How does a nanobody grip a surface where exposed strands and small hydrophobic side chains lie among lysines, arginines and a few acids? It has to cover the nonpolar groups while compensating any polar group that it pulls away from water. That is the problem posed by this site on a DUF2442 domain-containing protein from Ignavibacteriota.

Target sequence: MNKIIKLVPFDDFQLYVEYSDGLNGKINFSKMLKRKEYKSLNNLEEFRKVRIDNKTKDIIWECGVTMCKNATRNMLILMNEVKSLKLPINL

Starting nanobody: QVQLQESGGGLVQPGGSLRLSCAASGLTRSILLMGWFRQAPGKEREFVAMIDLNGGRTDYADSVKGRFTISRDNGKNTVYLQMDSLKPEDTAVYYCAAADGYYSDPSDPSNIDSWGQGTQVTVSS

Folding the sequences together gives this model.
């Protein structure tokens, strides 16, 4: 199955994620940080302390917040489809 | 670009110690991991040790656990490899390595973004 192979945290609370099949992109955490379960990450120092968990292969932060690798993948797929539709739409 | 400069290699007797240093310069803001690989003559480059610059988490190859210690300077992009209880099989060119992302397999050399020039370590009677 496709696995996360690379993570890069950014100072604007975006996380670059890349999968073994080449799917990649940045996820904007700004809205998610408003949720109670993610508020510990509303700190760039903590947001940068991210890794791929050796056991689950999910995204995990040192503070204990986790994010499912399959949920993250679905978000990237949706984001890419929205970007594709925006290209043909006049503003 | 990131430039990596190693120092501290040399000739040592079995059981001896050496301390390698690696200083990073240039566009170092992007570096997330620093560490060491080694390559003996006729062999593939192999992982030795890695340190996460954001949390200090370390990882070691099984062959060096308990003998080698990776560390870093506070506030600097310099890492050290303290090598104790050296054995002839530790003889190799040691390369400093840096990565600008957290990879699922940081021990894979293809996931390394920057390499130093290498420093020779020779363990011989």
């Amino acid at each position: 199955m496709n696995k996360i192979i690379k993570l890069v945290p950014f100072d604007d609370f975006q996380l670059y994620v890349e999968y073994s099949d080449g799917l990649n992109g940045k996820i904007n955490f700004s809205k998610m940080l408003k949720r109670k379960e993610y508020k510990s990450l509303n700190n760039l120092e903590e947001f940068r302390k991210v890794r791929i968990d050796n056991k689950t292969k999910d995204i995990i932060w040192e503070c204990g917040v986790t994010m499912c690798k399959n949920a993250t993948r679905n978000m990237l797929i949706l984001m890419n489809e929205v970007k594709s539709l925006k290209l043909p739409i006049n503003l | 670009q990131v430039q990596l400069q190693e120092s501290g290699g040399g000739l040592v007797q079995p059981g001896g110690s050496l301390r390698l240093s690696c200083a990073a310069s240039g566009l170092t803001r992007s570096i997330l991991l620093m560490g060491w690989f080694r390559q003996a003559p006729g062999k593939e480059r192999e992982f030795v040790a890695m340190i996460d610059l954001n949390g200090g988490r370390t990882d070691y190859a099984d062959s060096v656990k308990g003998r080698f210690t990776i560390s870093r300077d506070n506030g600097k992009n310099t890492v050290y490899l303290q090598m104790d209880s050296l054995k002839p099989e530790d003889t190799a060119v040691y390369y400093c390595a840096a990565a600008d992302g957290y990879y699922s397999d940081p021990s894979d050399p293809s996931n390394i973004d920057s390499w130093g020039q290498g420093t020779q370590v020779t363990v011989s009677s």

Numbering is sequential along each chain and follows no antibody scheme. All structures here are modeled, and every statement about binding is a prediction drawn from them, not a measurement.

At the start, the binder's CDR3 loop lies along target residues I5 to P9, while its CDR2 loop faces target R48 and R51. Each substitution is made on the best design so far, called the current lead, and compared with it.

## Trial 1: N54D

N54D, in CDR2, is predicted to leave binding about the same. The asparagine's hydrogen bond to target R48 becomes a salt bridge. The cost of desolvating a carboxylate may cancel the added attraction. The starting design remains the current lead.

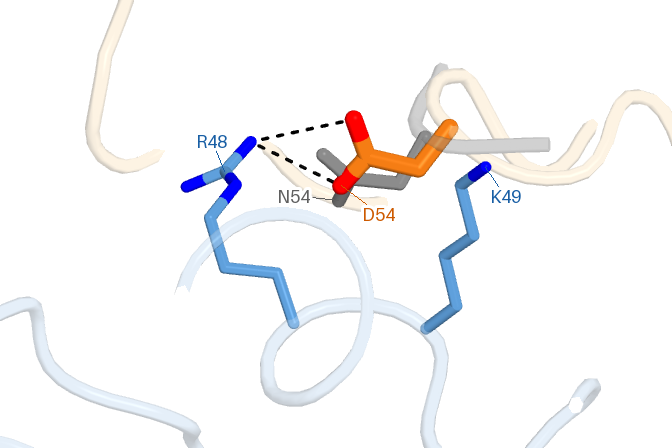
N54D beside target R48 and K49, with the old side chain in gray, the new one in orange and target residues in blue. In every panel, a dashed line is a polar contact in that particular model; a bond that most other predictions lack is treated as absent in the text.

## Trial 2: S104D

S104D, in CDR3, is expected to enhance affinity. Both serine and aspartate rest against target I5 and share a backbone hydrogen bond with it, so the contacts do not explain the gain. A negative charge may simply suit this lysine-rich stretch of the target. The substitution is carried forward.

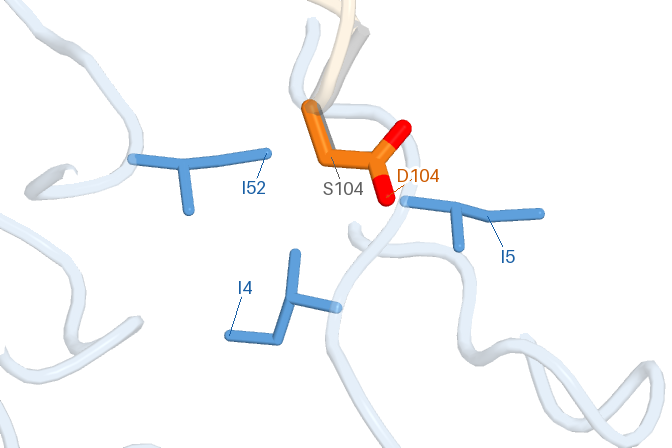
S104D with target I4, I5 and I52.

## Trial 3: D104G

D104G is predicted to weaken binding. Glycine keeps the backbone hydrogen bond to target I5 but has no side chain to lay against it, and binder N54 also loses its packing with target R48. Reduced contact and a more flexible backbone are plausible causes. D104 stays.

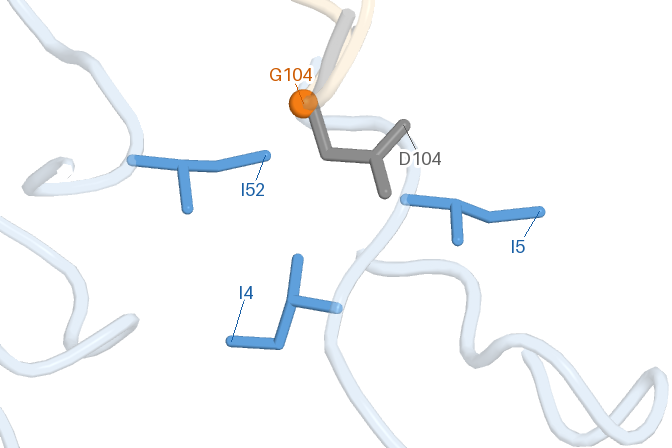
D104G near target I4, I5 and I52.

## Trial 4: D100E

Lengthening a CDR3 acid with D100E is expected to reduce affinity. Aspartate forms a salt bridge with target K6, whereas glutamate only grazes target V8 and P9. The binder shifts, gaining some packing elsewhere but losing the contacts between its N54 and target R48. The extra methylene apparently misplaces the charge, and D100 is retained.

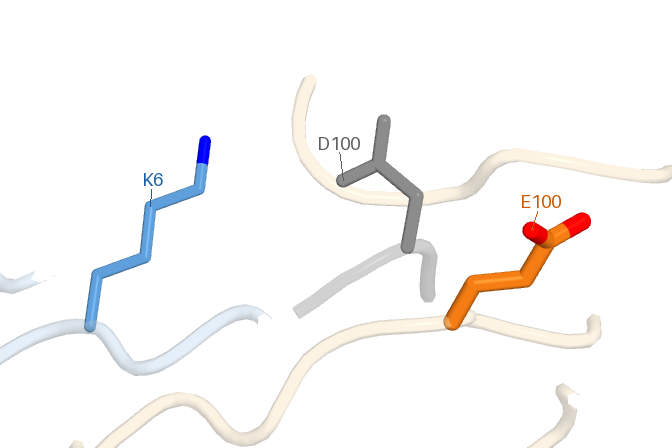
D100E and target K6.

## Trial 5: N54G

With N54G, binding is predicted to weaken. Asparagine lies against target R48 and hydrogen-bonds to it, while glycine merely brushes target K49 and E62. The salt bridge from binder D100 to target K6 also disappears, and binder Y102 trades target P9 for R51 and I52. This suggests that N54, which is kept, helps position both loops.

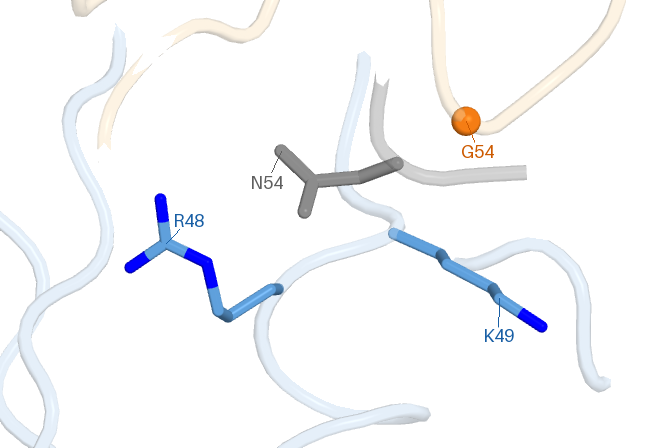
N54G alongside target R48 and K49.

## Trial 6: R57L

R57L, in CDR2, is expected to reduce affinity. The binder's arginine sits close to the like charge of target R51, but also packs against that residue. Leucine removes the repulsion and nearly all of the contact. The arginine seems to contribute more than it costs, so it stays.

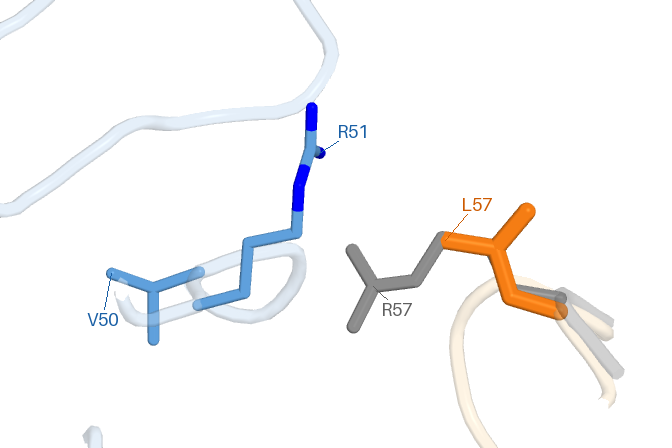
R57L with target V50 and R51.

## Trial 7: Y102E

Y102E, in CDR3, is predicted to weaken binding greatly. Tyrosine covers target P9 and V50 while its backbone hydrogen-bonds to that of target L7. With glutamate, no reliable bound arrangement emerges. A carboxylate is probably a poor replacement for a ring on this nonpolar patch, and the current lead stands.

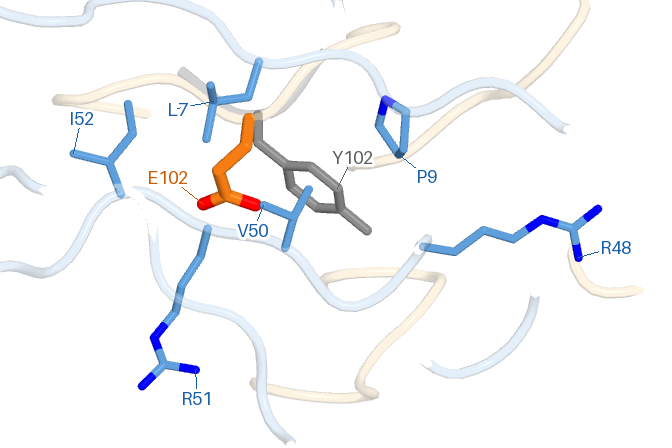
Y102E among target residues including L7, P9 and V50.

## Trial 8: R29L

In CDR1, R29L is expected to reduce affinity. Arginine has no persistent target contact at this stage, and leucine only skims target E45 and R48. Binder N54, however, loses its hydrogen bond and packing with R48, so the harm may be indirect. R29 is kept.

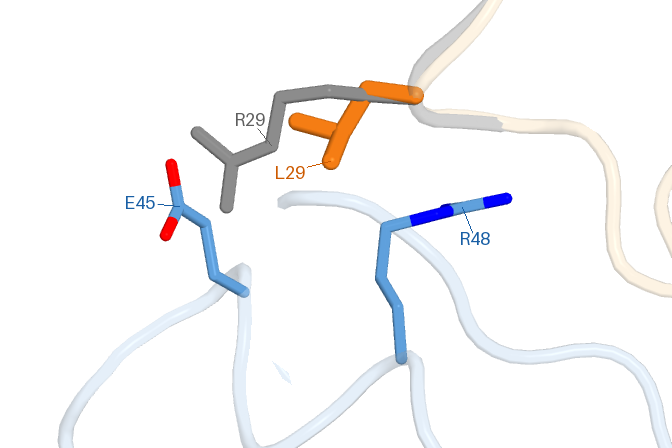
R29L near target E45 and R48, with the old binder laid onto the new pose.

## Trial 9: Y103M

The CDR3 substitution Y103M is predicted to weaken binding sharply. Tyrosine lies along target K6 and hydrogen-bonds to it, whereas the methionine variant cannot be placed with confidence. Lysine offers a hydrocarbon stem and a polar tip, and tyrosine may be suited to meeting both. Y103 remains.

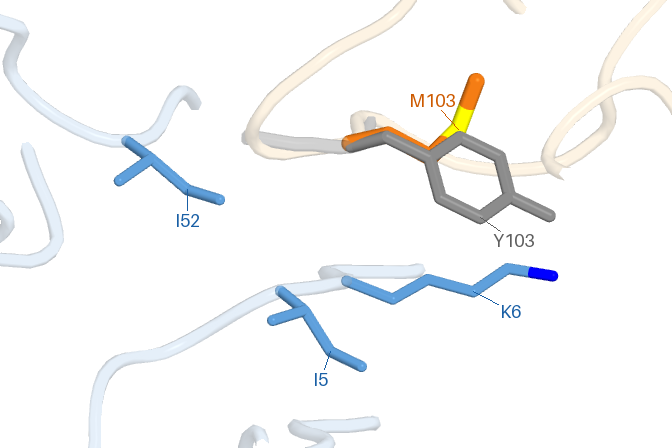
Y103M with target I5, K6 and I52.

## Trial 10: G55S

G55S, in CDR2, is expected to enhance affinity greatly. Glycine scarcely reaches target K49 and E62, but serine settles against K49. A small, neutral side chain plausibly fills a gap, and it may also restrict the loop's motion. G55S joins S104D in the current lead.

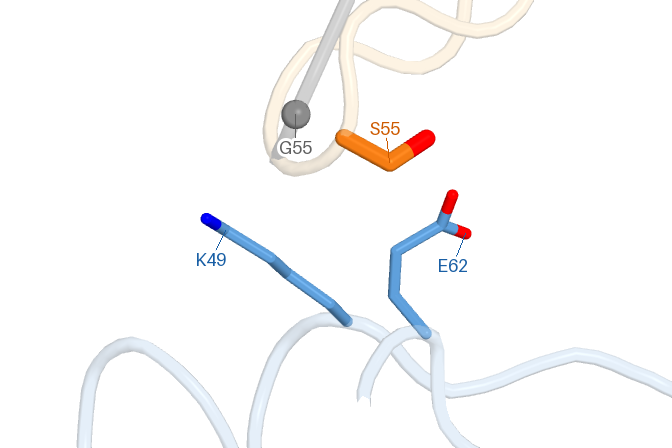
G55S beside target K49 and E62.

## Trial 11: S110R

S110R, farther along CDR3, is predicted to strengthen binding. Neither residue makes a lasting contact with the target, so the interface offers no direct explanation. An effect on loop shape is possible but unproven. The current lead now carries G55S + S104D + S110R.

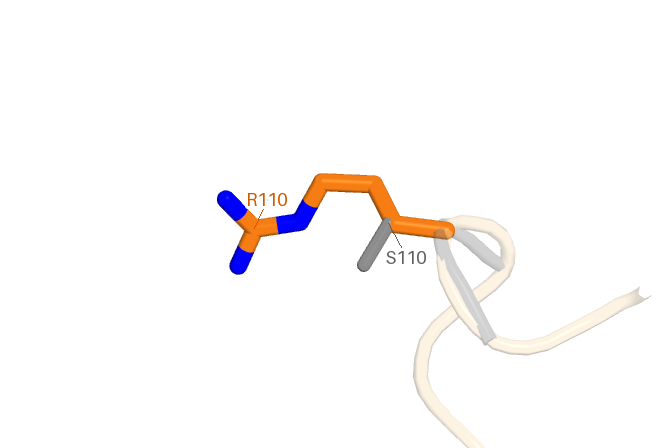
S110R, with no target residue close enough to be drawn.

## Trial 12: N54E

N54E is expected to reduce affinity. Glutamate still packs with target R48 and replaces the hydrogen bond with a salt bridge. Binder Y102 gains a hydrogen bond to the R48 backbone, but binder R29 now presses against the like-charged R48. Since aspartate is tolerated in trial 1, length is a likelier problem than charge. N54 stays.

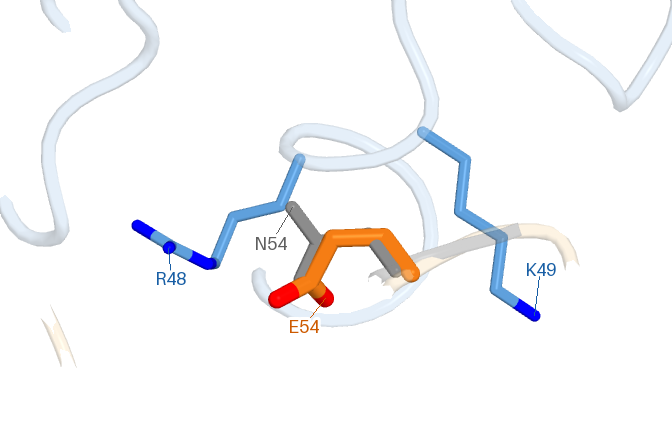
N54E with target R48 and K49.

## Trial 13: D100T

Predicted affinity is essentially unchanged by D100T. In the current lead, D100 no longer pairs with target K6 and only grazes target V8, as does threonine. Binder Y103 loses its hydrogen bond to K6 without evident net cost. The charge at position 100 appears dispensable here, but the substitution is not adopted.

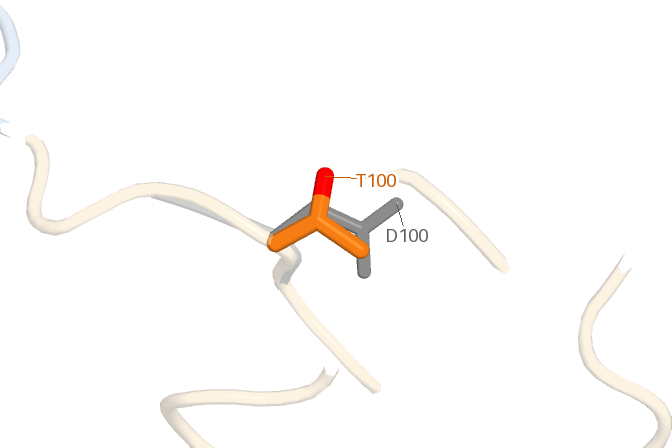
D100T, with no target residue near enough to be shown.

## Trial 14: D52E

D52E, in CDR2, is predicted to weaken binding severely. Aspartate makes only marginal contact with target V50, yet the glutamate variant yields no dependable complex. So slight a contact cannot explain the loss, and D52 may instead support the shape of its own loop. It is retained.

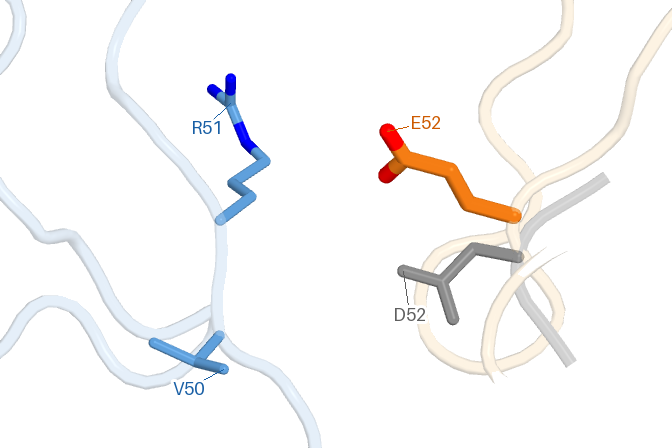
D52E near target V50 and R51.

## Trial 15: Y102N

Y102N is expected to reduce affinity greatly. Asparagine preserves the backbone hydrogen bond with target L7 and adds a bond to the backbone of target V50, but gives up the ring's packing against L7, P9 and V50. An added polar bond apparently cannot repay the lost hydrophobic burial. Y102 stays.

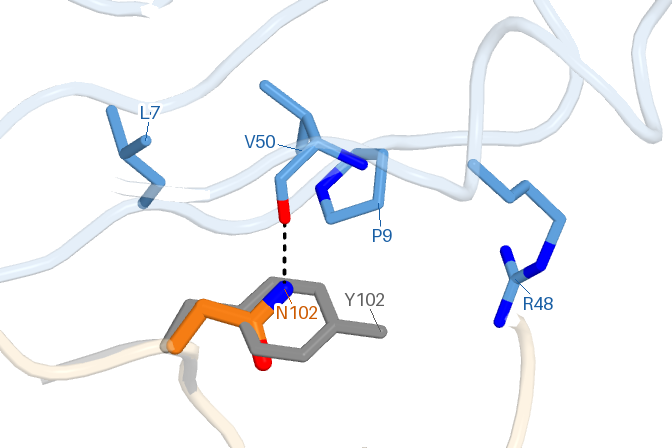
Y102N with target L7, P9, R48 and V50.

## Trial 16: D52S

With D52S, binding is predicted to weaken greatly. The faint contact with target V50 again explains little, and the variant has no trustworthy placement. Both a longer acid and a smaller neutral residue fare badly, which suggests that aspartate's length and charge matter together. The current lead is unchanged.

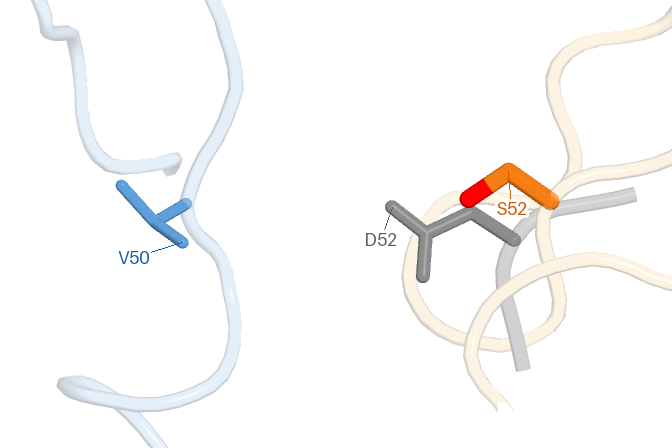
D52S beside target V50.

## Trial 17: S55D

S55D is expected to reduce affinity sharply. Serine rests against target K49, but with aspartate no convincing binding mode appears. Although an acid could in principle pair with that lysine, repulsion from nearby target E62 or the cost of burying a charge may dominate. S55 is kept.

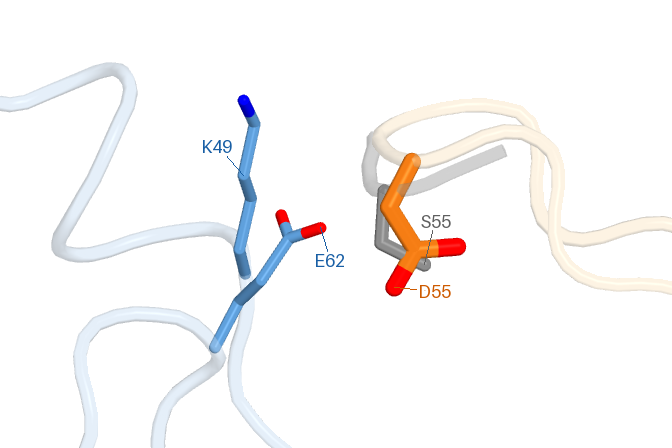
S55D with target K49 and E62.

## Trial 18: D104E

D104E is predicted to have little effect on binding. Glutamate keeps the packing and backbone bond with target I5, and adds packing and a salt bridge with target K3. Exposed ion pairs often contribute little, and binder R29 moving near target R48 may offset any gain. Either acid seems adequate, and D104 stays.

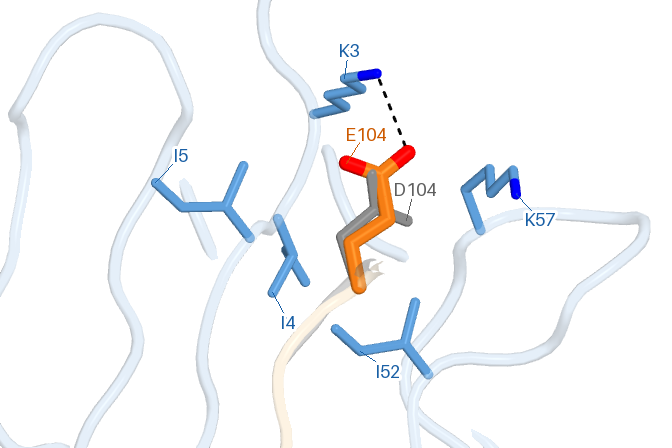
D104E among target K3, I4, I5, I52 and K57.

## Trial 19: Y102W

Enlarging the ring with Y102W is expected to reduce affinity greatly. Tryptophan keeps the contacts with target L7 but lies against I5, R51 and I52 instead of P9 and V50. The binder shifts, and its N54 leaves target R48 for K49. The larger ring probably does not fit where tyrosine sits, so Y102 is retained.

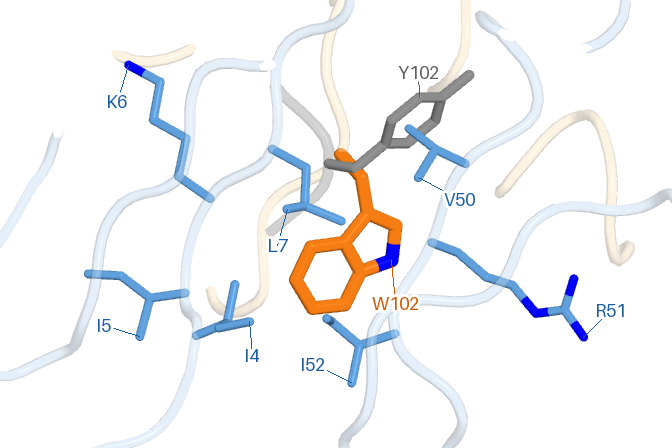
Y102W with target residues including I5, L7, V50, R51 and I52.

## The resulting design

The best design overall carries G55S + S104D + S110R and is predicted to bind far more strongly than the starting nanobody.

Final sequence: QVQLQESGGGLVQPGGSLRLSCAASGLTRSILLMGWFRQAPGKEREFVAMIDLNSGRTDYADSVKGRFTISRDNGKNTVYLQMDSLKPEDTAVYYCAAADGYYDDPSDPRNIDSWGQGTQVTVSS

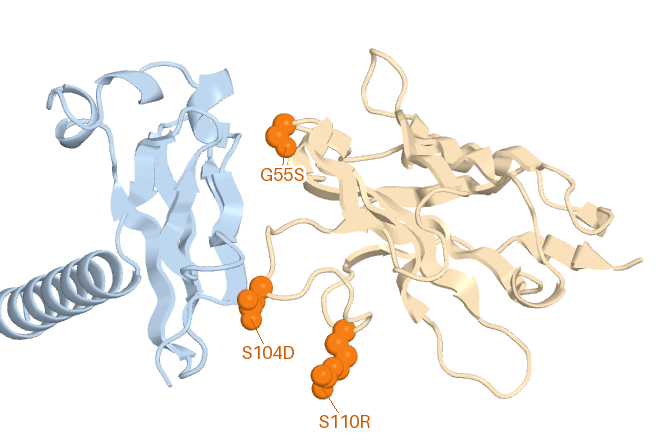
The whole final complex, with the target in pale blue, the binder in pale orange and side chains that differ from the start as orange spheres.

The final interface is modeled with confidence. It includes salt bridges from two unchanged binder arginines, R29 to target D11 and R57 to target E62.

In CDR3, the predictions favor a backbone that hydrogen-bonds to target L7 and I5 through binder positions 102 and 104. Position 102 calls for tyrosine to cover target L7, P9 and V50, and position 103 for a tyrosine along target K6. Either acid serves at 104, and arginine is preferred to serine at 110 for reasons the contacts leave open.

In CDR2, they favor asparagine or aspartate at 54 facing target R48, a small neutral serine at 55 against target K49, and arginine at 57 against target R51. Aspartate at 52 is worth preserving despite its minimal contact.

The changes to avoid, on these predictions, are glycine at 54, 55 or 104, glutamate at 52, 54 or 100, aspartate at 55, leucine at 29 or 57, loss of either tyrosine ring, and a bulkier ring at 102. For all its charge, this surface is predicted to reward side chains of fitting size and shape more reliably than extra salt bridges.